# Design review: an antibody Fv against a probable enoyl-CoA hydratase

The target is probable enoyl-CoA hydratase 1 from Alphaproteobacteria.

Target sequence: MKRLPNTPPRLLFPDQLPALAGTELGRSAWHEIPQALIDDFAAINGDDQWIHVDTARADRERGGTIAHAFLVLSLMSAMTREIARYQGISHGFNYGFDQLRFTSPVPCGARIRLIETLASVERRQAGLLVRRNCVVEVENQERPAVVCDWLILLVTAA

Starting Fv, with heavy (H:) and light (L:) chains each numbered sequentially: VH: QVQLVQSGAEVKKPGASVKVSCKASGYTMTSYYLNWMRQAPGQGLEWMGWIFNLLRLVTYADKFQGRVTFTLDTSISTAYMELSRLRSDDTAVYYCARLHDNSPKSKDYWGQGTLVTVSS VL: DVVMTQSPLSLPVTLGQPASISCRSSQSVVYRNGYSRLHWYLQKPGQSPQLLIYLASNRDSGVPDRFSGSGSGTDFTLKISRVEAEDVGVYYCMQYLALPYTFGQGTKLEIK

Here is the predicted structure of the unmutated complex.
């Protein structure tokens, strides 16, 4: 199994970031969450609860399966590549989250997208700590699937 | 209505490459696994691999590793399978498919097939 | 690779009579939820394969109820309770638990 090269949509350099604070960086495309993806994630992470993988029971008792909250969270890594690619750095570390909430379930087959707004940029010894306000929307739903601040450390000293 | 429409038949010489297209309509192609299969004349079905664009993942059956490349052009909802260094035993009908994913509401969709003939 | 073995490979049947096709996998195809990841396909002459049965025993939408699938783990059976002329073609089982996905050799059903 092998990953395809990324097609970055927007290039951002560290010196541009302070001026962009408070602005929307972008939005991913809408992505459906198919049952096959949910099943593969369950096999990887071991969460095989019936609400995720027992399609007959979930259809009967809940109107269908739902994606794991951690699957939806993990897909932010794929969706953020559609929004921005950071340049002029050695690498980026996924530094953490603040105020992370899973605010509604994502039904199988529903469409989601990531919206990122740059909240702040903080100088650190190794580089820049970038805080992004993130919302994962579910198409045609008012309540989002995920809300958080997502922190990435852009390492400038390689 | 979900539909997969493939490019037309091709005739190639040994050593050449072929690129078969598969255009999707009626669904978000990037969010589903798209499988490629082939069937030599008078023979059974053989899985070649799949592409899953959301995660930028591709898988090739070992037999085709190093000779096959799957790509996707999201702007025109079209997937491609390119097979290089063709030989006569690559003569087959090639299919793209979005396979049933076990949900009671899921459906199985296959392209119409593309005959690739490799002859000198 | 998981080897899928079908039996018989040629199946002449009288119209209106039952037919049975066996499929055996070289290792278990049971997913973590207890379901077997096995599909049955029919390829009619000149056509793309069409799904009949998913997860070993569930009919796809629009498939007549004379088709039924059974079995689990490594041994699977497709049954047709009363063969009709439109059932002519080649039947394949396919496992999709393990990569690479693999098909049986095919069973050609024909009217005698």
């Amino acid at each position: 199994m092998k990953r395809l090269p990324n097609t970055p949509p927007r290039l951002l350099f560290p010196d541009q970031l302070p001026a962009l604070a408070g602005t929307e960086l972008g939005r991913s495309a809408w992505h459906e969450i198919p049952q096959a993806l949910i099943d593969d994630f369950a096999a990887i992470n071991g969460d095989d609860q019936w609400i995720h993988v027992d399609t007959a029971r979930a259809d009967r008792e809940r109107g269908g399966t739902i994606a794991h909250a951690f699957l939806v969270l993990s897909l932010m890594s794929a969706m953020t590549r559609e929004i921005a690619r950071y340049q002029g750095i050695s690498h980026g570390f996924n530094y953490g989250f603040d105020q992370l909430r899973f605010t509604s379930p994502v039904p199988c087959g529903a469409r989601i997208r990531l919206i990122e707004t740059l909240a702040s940029v903080e100088r650190r010894q190794a580089g820049l700590l970038v805080r992004r306000n993130c919302v994962v929307e579910v198409e045609n739903q008012e309540r989002p699937a995920v809300v958080c601040d997502w922190l990435i450390l852009l390492v400038t000293a390689a | 209505q979900v539909q997969l429409v493939q490019s037309g038949a091709e005739v190639k010489k040994p050593g050449a490459s072929v690129k078969v297209s598969c255009k999707a309509s009626g669904y978000t192609m990037t969010s589903y696994y798209l499988n490629w299969m082939r069937q030599a004349p008078g023979q059974g079905l053989e899985w070649m691999g799949w592409i899953f664009n959301l995660l930028r993942l591709v898988t090739y059956a070992d037999k085709f590793q190093g000779r096959v490349t799957f790509t996707l052009d999201t702007s025109i909802s079209t997937a491609y399978m390119e097979l290089s260094r063709l030989r006569s035993d690559d003569t087959a009908v090639y299919y793209c498919a979005r396979l049933h994913d076990n949900s009671p509401k899921s459906k199985d969709y296959w392209g119409q097939g593309t005959l690739v003939t490799v002859s000198s | 690779d998981v080897v899928m073995t079908q039996s018989p490979l040629s199946l002449p049947v009288t119209l209106g009579q039952p037919a049975s096709i066996s499929c055996r996998s070289s290792q278990s195809v049971v997913y973590r939820n207890g379901y077997s990841r096995l599909h049955w396909y029919l390829q009619k002459p000149g056509q793309s394969p069409q799904l009949l049965i998913y997860l070993a025993s569930n009919r796809d939408s629009g498939v007549p109820d004379r088709f039924s699938g059974s079995g689990s783990g490594t041994d699977f059976t497709l049954k047709i309770s009363r063969v009709e002329a439109e059932d002519v073609g080649v039947y394949y089982c396919m496992q999709y638990l393990a990569l690479p996905y693999t098909f049986g050799q095919g069973t050609k059903l024909e009217i005698k």

All structures and binding effects here are computed predictions that would need testing at the bench.

## Trial 1: H:V58->T and L:Y31->N

With H:V58->T and L:Y31->N, predicted binding is far weaker than for the starting design, the first incumbent. H:V58 in CDR-H2 pairs its backbone with target K2 and rests against target K2 and L4. L:Y31 in CDR-L1 covers target D39 and V53 and hydrogen-bonds to the D39 backbone. Both replacements offer less nonpolar surface, a plausible cost, but the variant has no reliable pose to confirm it.

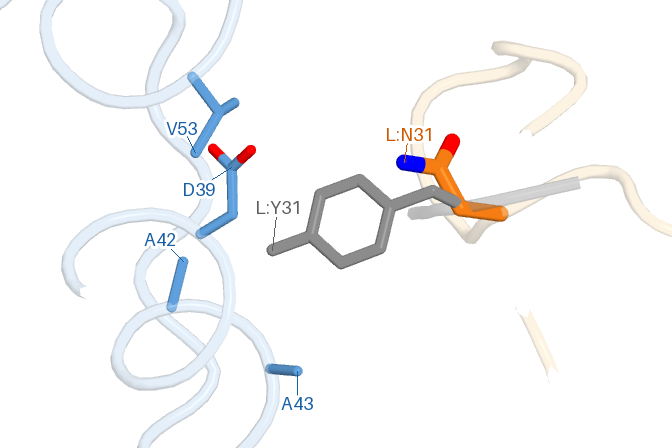
L:Y31->N beside target D39, A42, A43 and V53, with the old side chain gray, the new one orange and target residues blue. Throughout, dashed lines are the polar contacts of just the one model drawn; a bond that most other predictions lack is treated as absent in the text.

## Trial 2: H:L55->E, H:R56->W and L:Y35->L

Combining H:L55->E, H:R56->W and L:Y35->L sends computed binding sharply down. In the incumbent, the backbones of H:L55 and H:R56 hydrogen-bond to target R3 and L4 respectively, while L:Y35 hydrogen-bonds to target D54. Leucine lacks tyrosine's hydroxyl, and CDR-H2 changes in both charge and bulk. Either could matter, as the new contacts are uncertain.

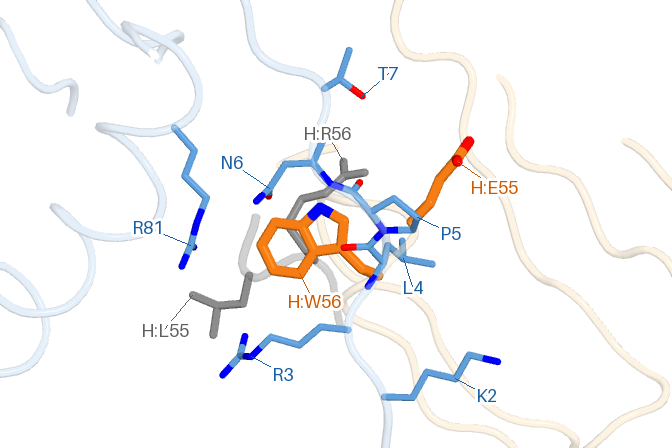
H:R56->W and H:L55->E, overlaid on the incumbent's pose, near target R3, L4, P5 and R81.

## Trial 3: H:R56->K and L:Y31->I

The pair H:R56->K and L:Y31->I comes out far behind in the prediction. No dependable pose emerges. Lysine preserves the charge beside target L4, whereas isoleucine replaces a flat ring over target D39 with a branched side chain. The latter is the larger chemical change, though the two effects cannot be separated.

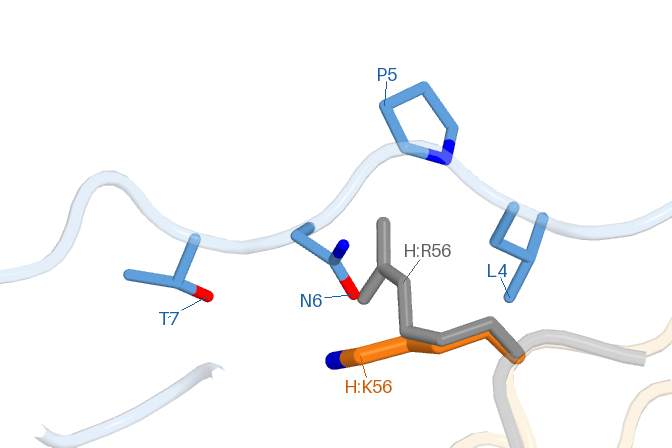
H:R56->K beside target L4, P5, N6 and T7.

## Trial 4: H:R56->F and H:V58->T

Predicted binding is weaker after H:R56->F and H:V58->T. Both original residues lean on target L4 and form backbone hydrogen bonds with the target's N-terminal segment. Such bonds could survive a side-chain swap, so altered packing or loop shape may be responsible, but the variant cannot be placed with confidence.

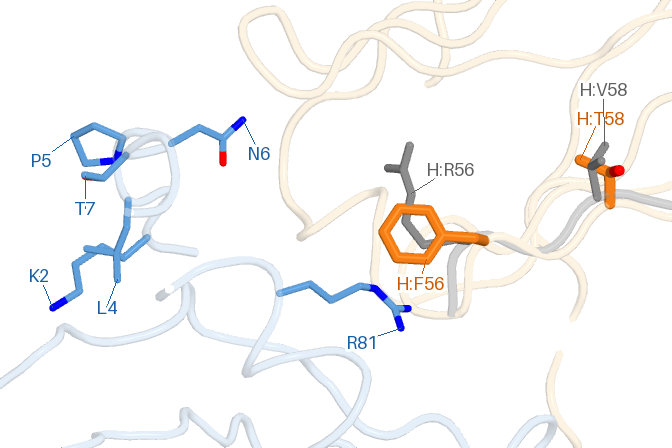
H:R56->F and H:V58->T near target K2, L4, P5 and R81.

## Trial 5: H:Y32->W and H:L55->D

Computed binding goes down steeply with H:Y32->W and H:L55->D. H:Y32 in CDR-H1 hydrogen-bonds to target E32 and lies against it and target P34. Tryptophan is larger and positions its donor differently, while aspartate puts a charge at a hydrophobic CDR-H2 position. Without a trustworthy pose, both remain suspects.

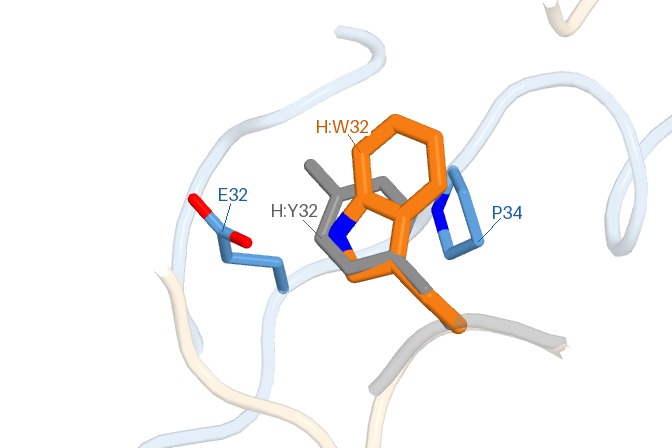
H:Y32->W, overlaid on the incumbent's pose, beside target E32 and P34.

## Trial 6: H:Y33->F and H:S103->N

H:Y33->F with H:S103->N leaves predicted binding about the same, and neither is kept. H:F33 still meets target A36 but loses the hydrogen bond to target D40. In CDR-H3, H:N103 only grazes the target, as serine does. Elsewhere, H:T28 gains contact with target E32 and H:K105 bonds to the target G63 backbone, so the lost hydroxyl may be either dispensable or compensated for.

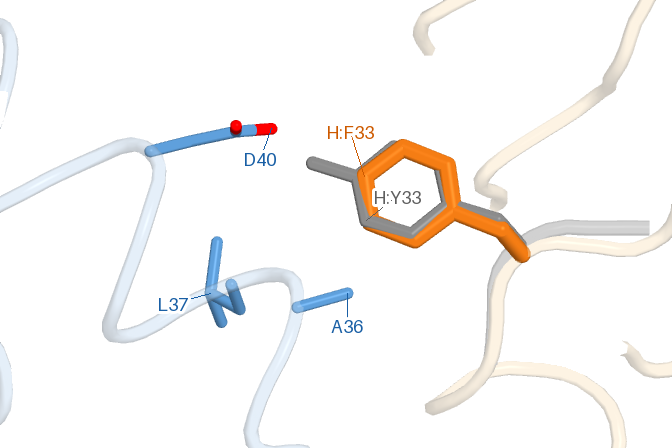
H:Y33->F beside target A36, L37 and D40.

## Trial 7: H:S31->N and H:P104->Y

The variant carrying H:S31->N and H:P104->Y comes out behind in the prediction. H:S31 hydrogen-bonds to the backbone of target E32, on a strand, and H:P104 sits against the helical target residues T55 and D59. Trading a compact, rigid proline for tyrosine could reshape CDR-H3, although the pose is too uncertain to blame either substitution.

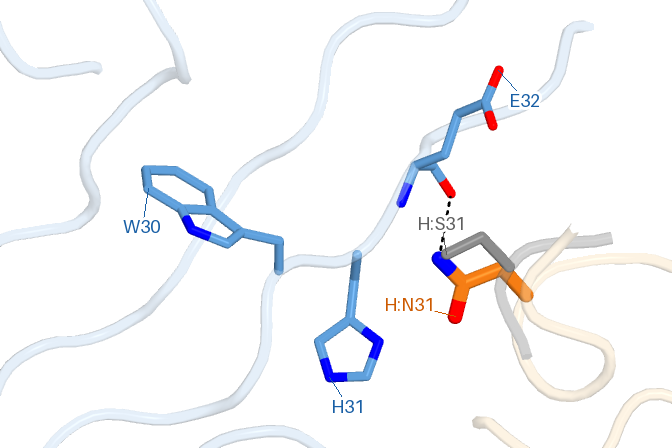
H:S31->N beside target W30, H31 and E32.

## Trial 8: H:S31->M and H:D101->G

H:S31->M and H:D101->G make predicted binding much weaker. The original residues hydrogen-bond to the target backbone at E32 and Q35 respectively, and H:D101 also nestles against target Q35 and A36. The new arrangement is unresolved, but removing these short polar side chains plausibly loosens both CDR-H1 and CDR-H3.

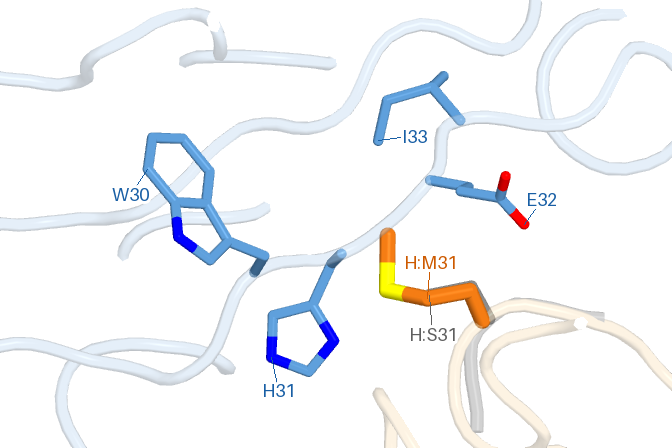
H:S31->M, overlaid on the incumbent's pose, near target W30, H31, E32 and I33.

## Trial 9: L:Y31->F and L:R32->P

Computed binding holds roughly level with L:Y31->F and L:R32->P, so the incumbent stays. L:F31 loses the backbone hydrogen bond to target D39 but keeps its ring there, touching target A43 instead of V53. L:P32 gives up the salt bridge to target D48, while L:R37 gains one to target D40, which may offset the loss. The ring at L:31 appears more important than its hydroxyl.

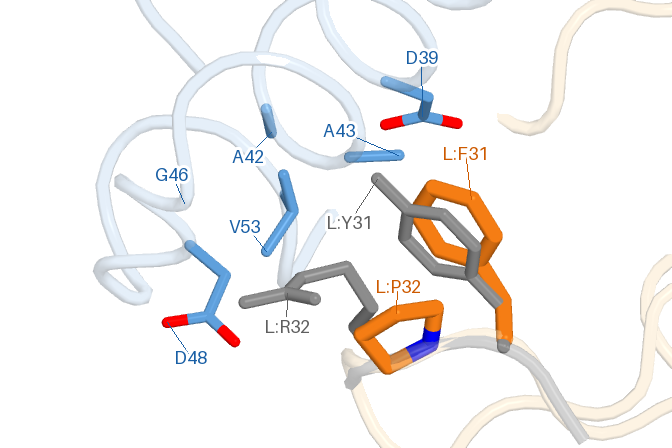
L:Y31->F and L:R32->P near target D39, A43, D48 and V53.

## Trial 10: H:R56->F and L:Y35->N

Together, H:R56->F and L:Y35->N come out far behind in the prediction. They replace the arginine lying on target L4 and the tyrosine bonded to target D54, and yield no credible pose. Asparagine, like leucine in trial 2, may be too short to reach that aspartate, but both trials also alter H:R56.

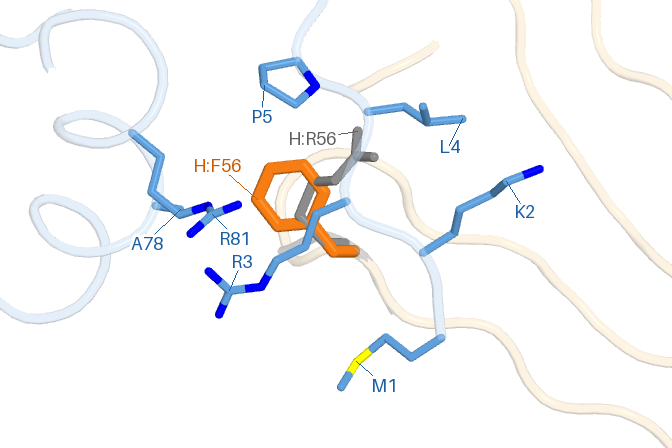
H:R56->F near target R3, L4, A78 and R81.

## Trial 11: H:N102->L and L:Y31->Q

Predicted binding is far weaker with H:N102->L and L:Y31->Q. H:N102 bonds to target T55 through its backbone, which leucine could in principle also do, while glutamine removes the ring over target D39. The new contacts are unknown, but the result fits an aromatic preference at L:31.

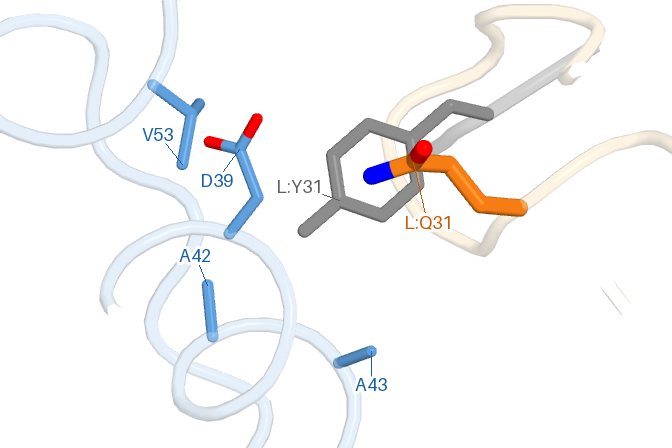
L:Y31->Q beside target D39, A42, A43 and V53.

## Trial 12: H:S31->D and L:Y31->F

With H:S31->D and L:Y31->F, computed binding goes up greatly, and this variant becomes the incumbent. H:D31 retains the hydrogen bond to the target E32 backbone and adds packing and a hydrogen bond with target H31, whose imidazole is a natural partner for a carboxylate. L:F31 stays against target D39 without its former hydrogen bond. Since L:Y31->F also appears in the level trial 9, the histidine contact is the likelier explanation, though neither substitution is tested alone.

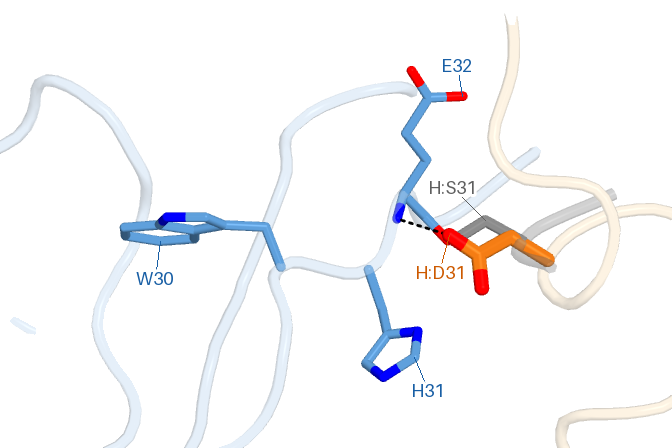
H:S31->D beside target W30, H31 and E32.

## Trial 13: H:Y32->W, H:R56->K and L:F31->T

Against the new incumbent, H:Y32->W, H:R56->K and L:F31->T come out far behind in the prediction. In this incumbent H:R56 lies against target R81, and lysine would keep like charges together. Tryptophan may disturb the fit at target E32 and P34, and threonine removes the ring from target D39. No reliable pose distinguishes these possibilities.

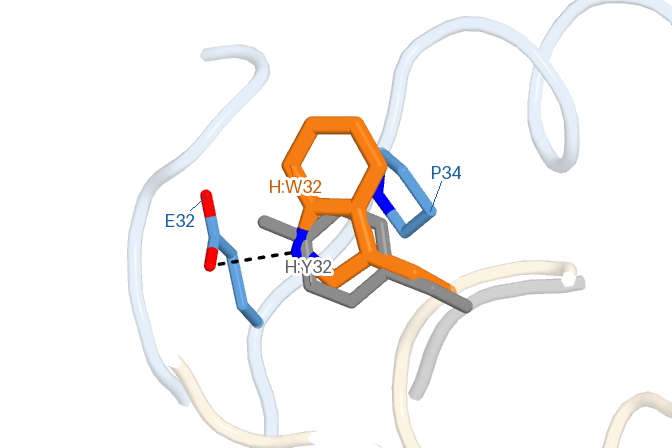
H:Y32->W beside target E32 and P34.

## Trial 14: H:R56->Y and H:N102->G

Predicted binding is stronger with H:R56->Y and H:N102->G, and both are carried forward. H:Y56 keeps the contact with target R81 without the like charge. H:G102 makes a backbone hydrogen bond to target T55, which the incumbent's asparagine only brushes. Nearby, H:S103 settles against target Q35 and H:K105 bonds to the target G63 backbone. Reduced repulsion, a CDR-H3 better seated through glycine's flexibility, or both could explain the gain.

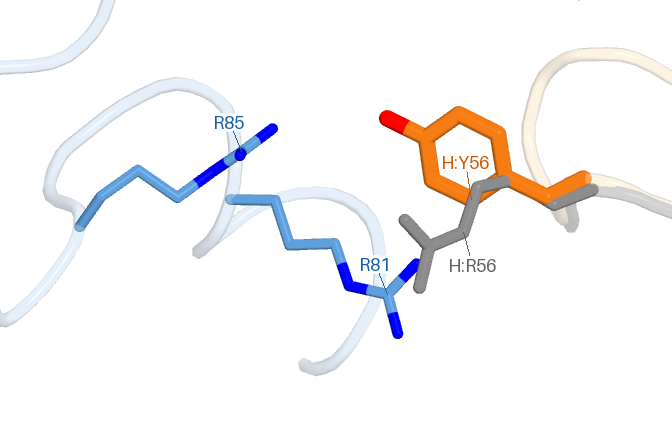
H:R56->Y beside target R81 and R85.

## Trial 15: H:T28->R, H:L54->F and H:Y56->R

The combination of H:T28->R, H:L54->F and H:Y56->R comes out ahead in the prediction and becomes the incumbent. Where threonine skims target E32, H:R28 reaches the target W30 backbone with a hydrogen bond. H:F54 keeps leucine's contacts with target H31 and A78 and extends to L75 and M79, a hydrophobic patch on a target helix. Restoring H:R56 brings back the like charge beside target R81, so any penalty there is presumably outweighed by the other changes.

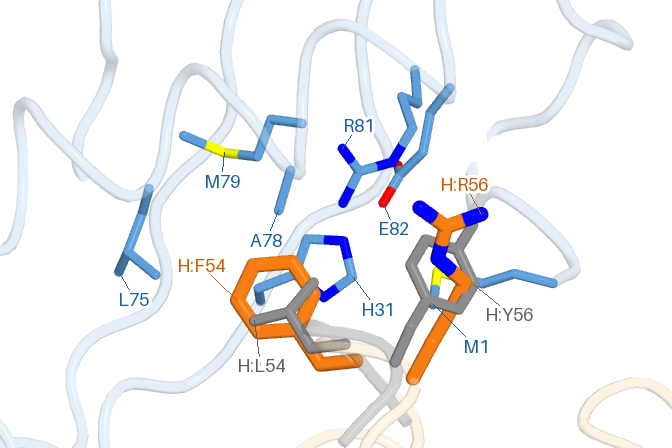
H:L54->F and H:Y56->R near target H31, L75, A78, M79 and R81.

## What the predictions favor

The trial 15 design is the best overall, with far stronger predicted binding than the start and a confidently modelled interface. It carries H:T28->R, H:S31->D, H:L54->F, H:N102->G and L:Y31->F.

Final Fv: VH: QVQLVQSGAEVKKPGASVKVSCKASGYRMTDYYLNWMRQAPGQGLEWMGWIFNFLRLVTYADKFQGRVTFTLDTSISTAYMELSRLRSDDTAVYYCARLHDGSPKSKDYWGQGTLVTVSS VL: DVVMTQSPLSLPVTLGQPASISCRSSQSVVFRNGYSRLHWYLQKPGQSPQLLIYLASNRDSGVPDRFSGSGSGTDFTLKISRVEAEDVGVYYCMQYLALPYTFGQGTKLEIK

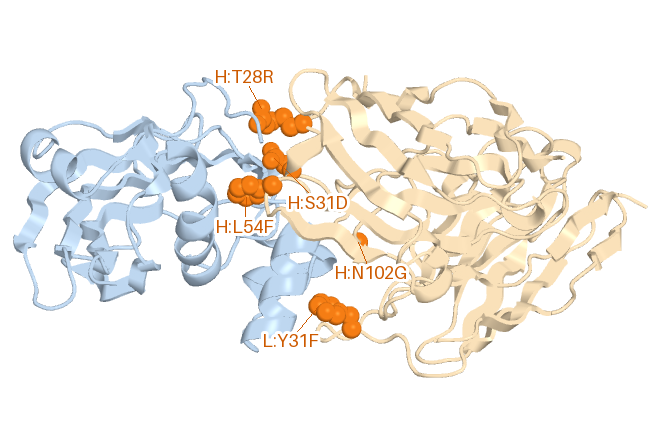
The final complex, with the target pale blue, the binder pale orange and side chains that differ from the start as orange spheres.

Along target W30 to P34, the predictions favor hydrogen-bonding side chains in CDR-H1: a long donor at H:28, aspartate at H:31 and tyrosine at H:32. CDR-H2 supplies hydrophobic surface, with H:F52 on target L37, H:L55 on target L75, and H:F54 across target L75, A78 and M79. The early backbone pairing with the target's N-terminus is absent from the final model.

In CDR-H3, the favored arrangement has H:D101 bonding to the backbone of target Q35 and A36, glycine at H:102 beside target T55, and H:P104 and H:K105 meeting target D59, the lysine through a salt bridge. CDR-L1 faces an acidic surface that suits an aromatic ring at L:31, tyrosine at L:35 for target D54, and arginines at L:32 and L:37 for target D48 and D39.

There appears to be latitude at the H:Y33 hydroxyl, H:S103 and L:R32, and both tyrosine and arginine at H:56 occur in improved designs. The predictions disfavor variants with nonaromatic residues at L:31 or L:35, tryptophan at H:32, an acid at H:55, threonine at H:58 or glycine at H:101. Each of these is tested only alongside other substitutions, so the cautions are inferences, and keeping the ring at L:31 is the best supported.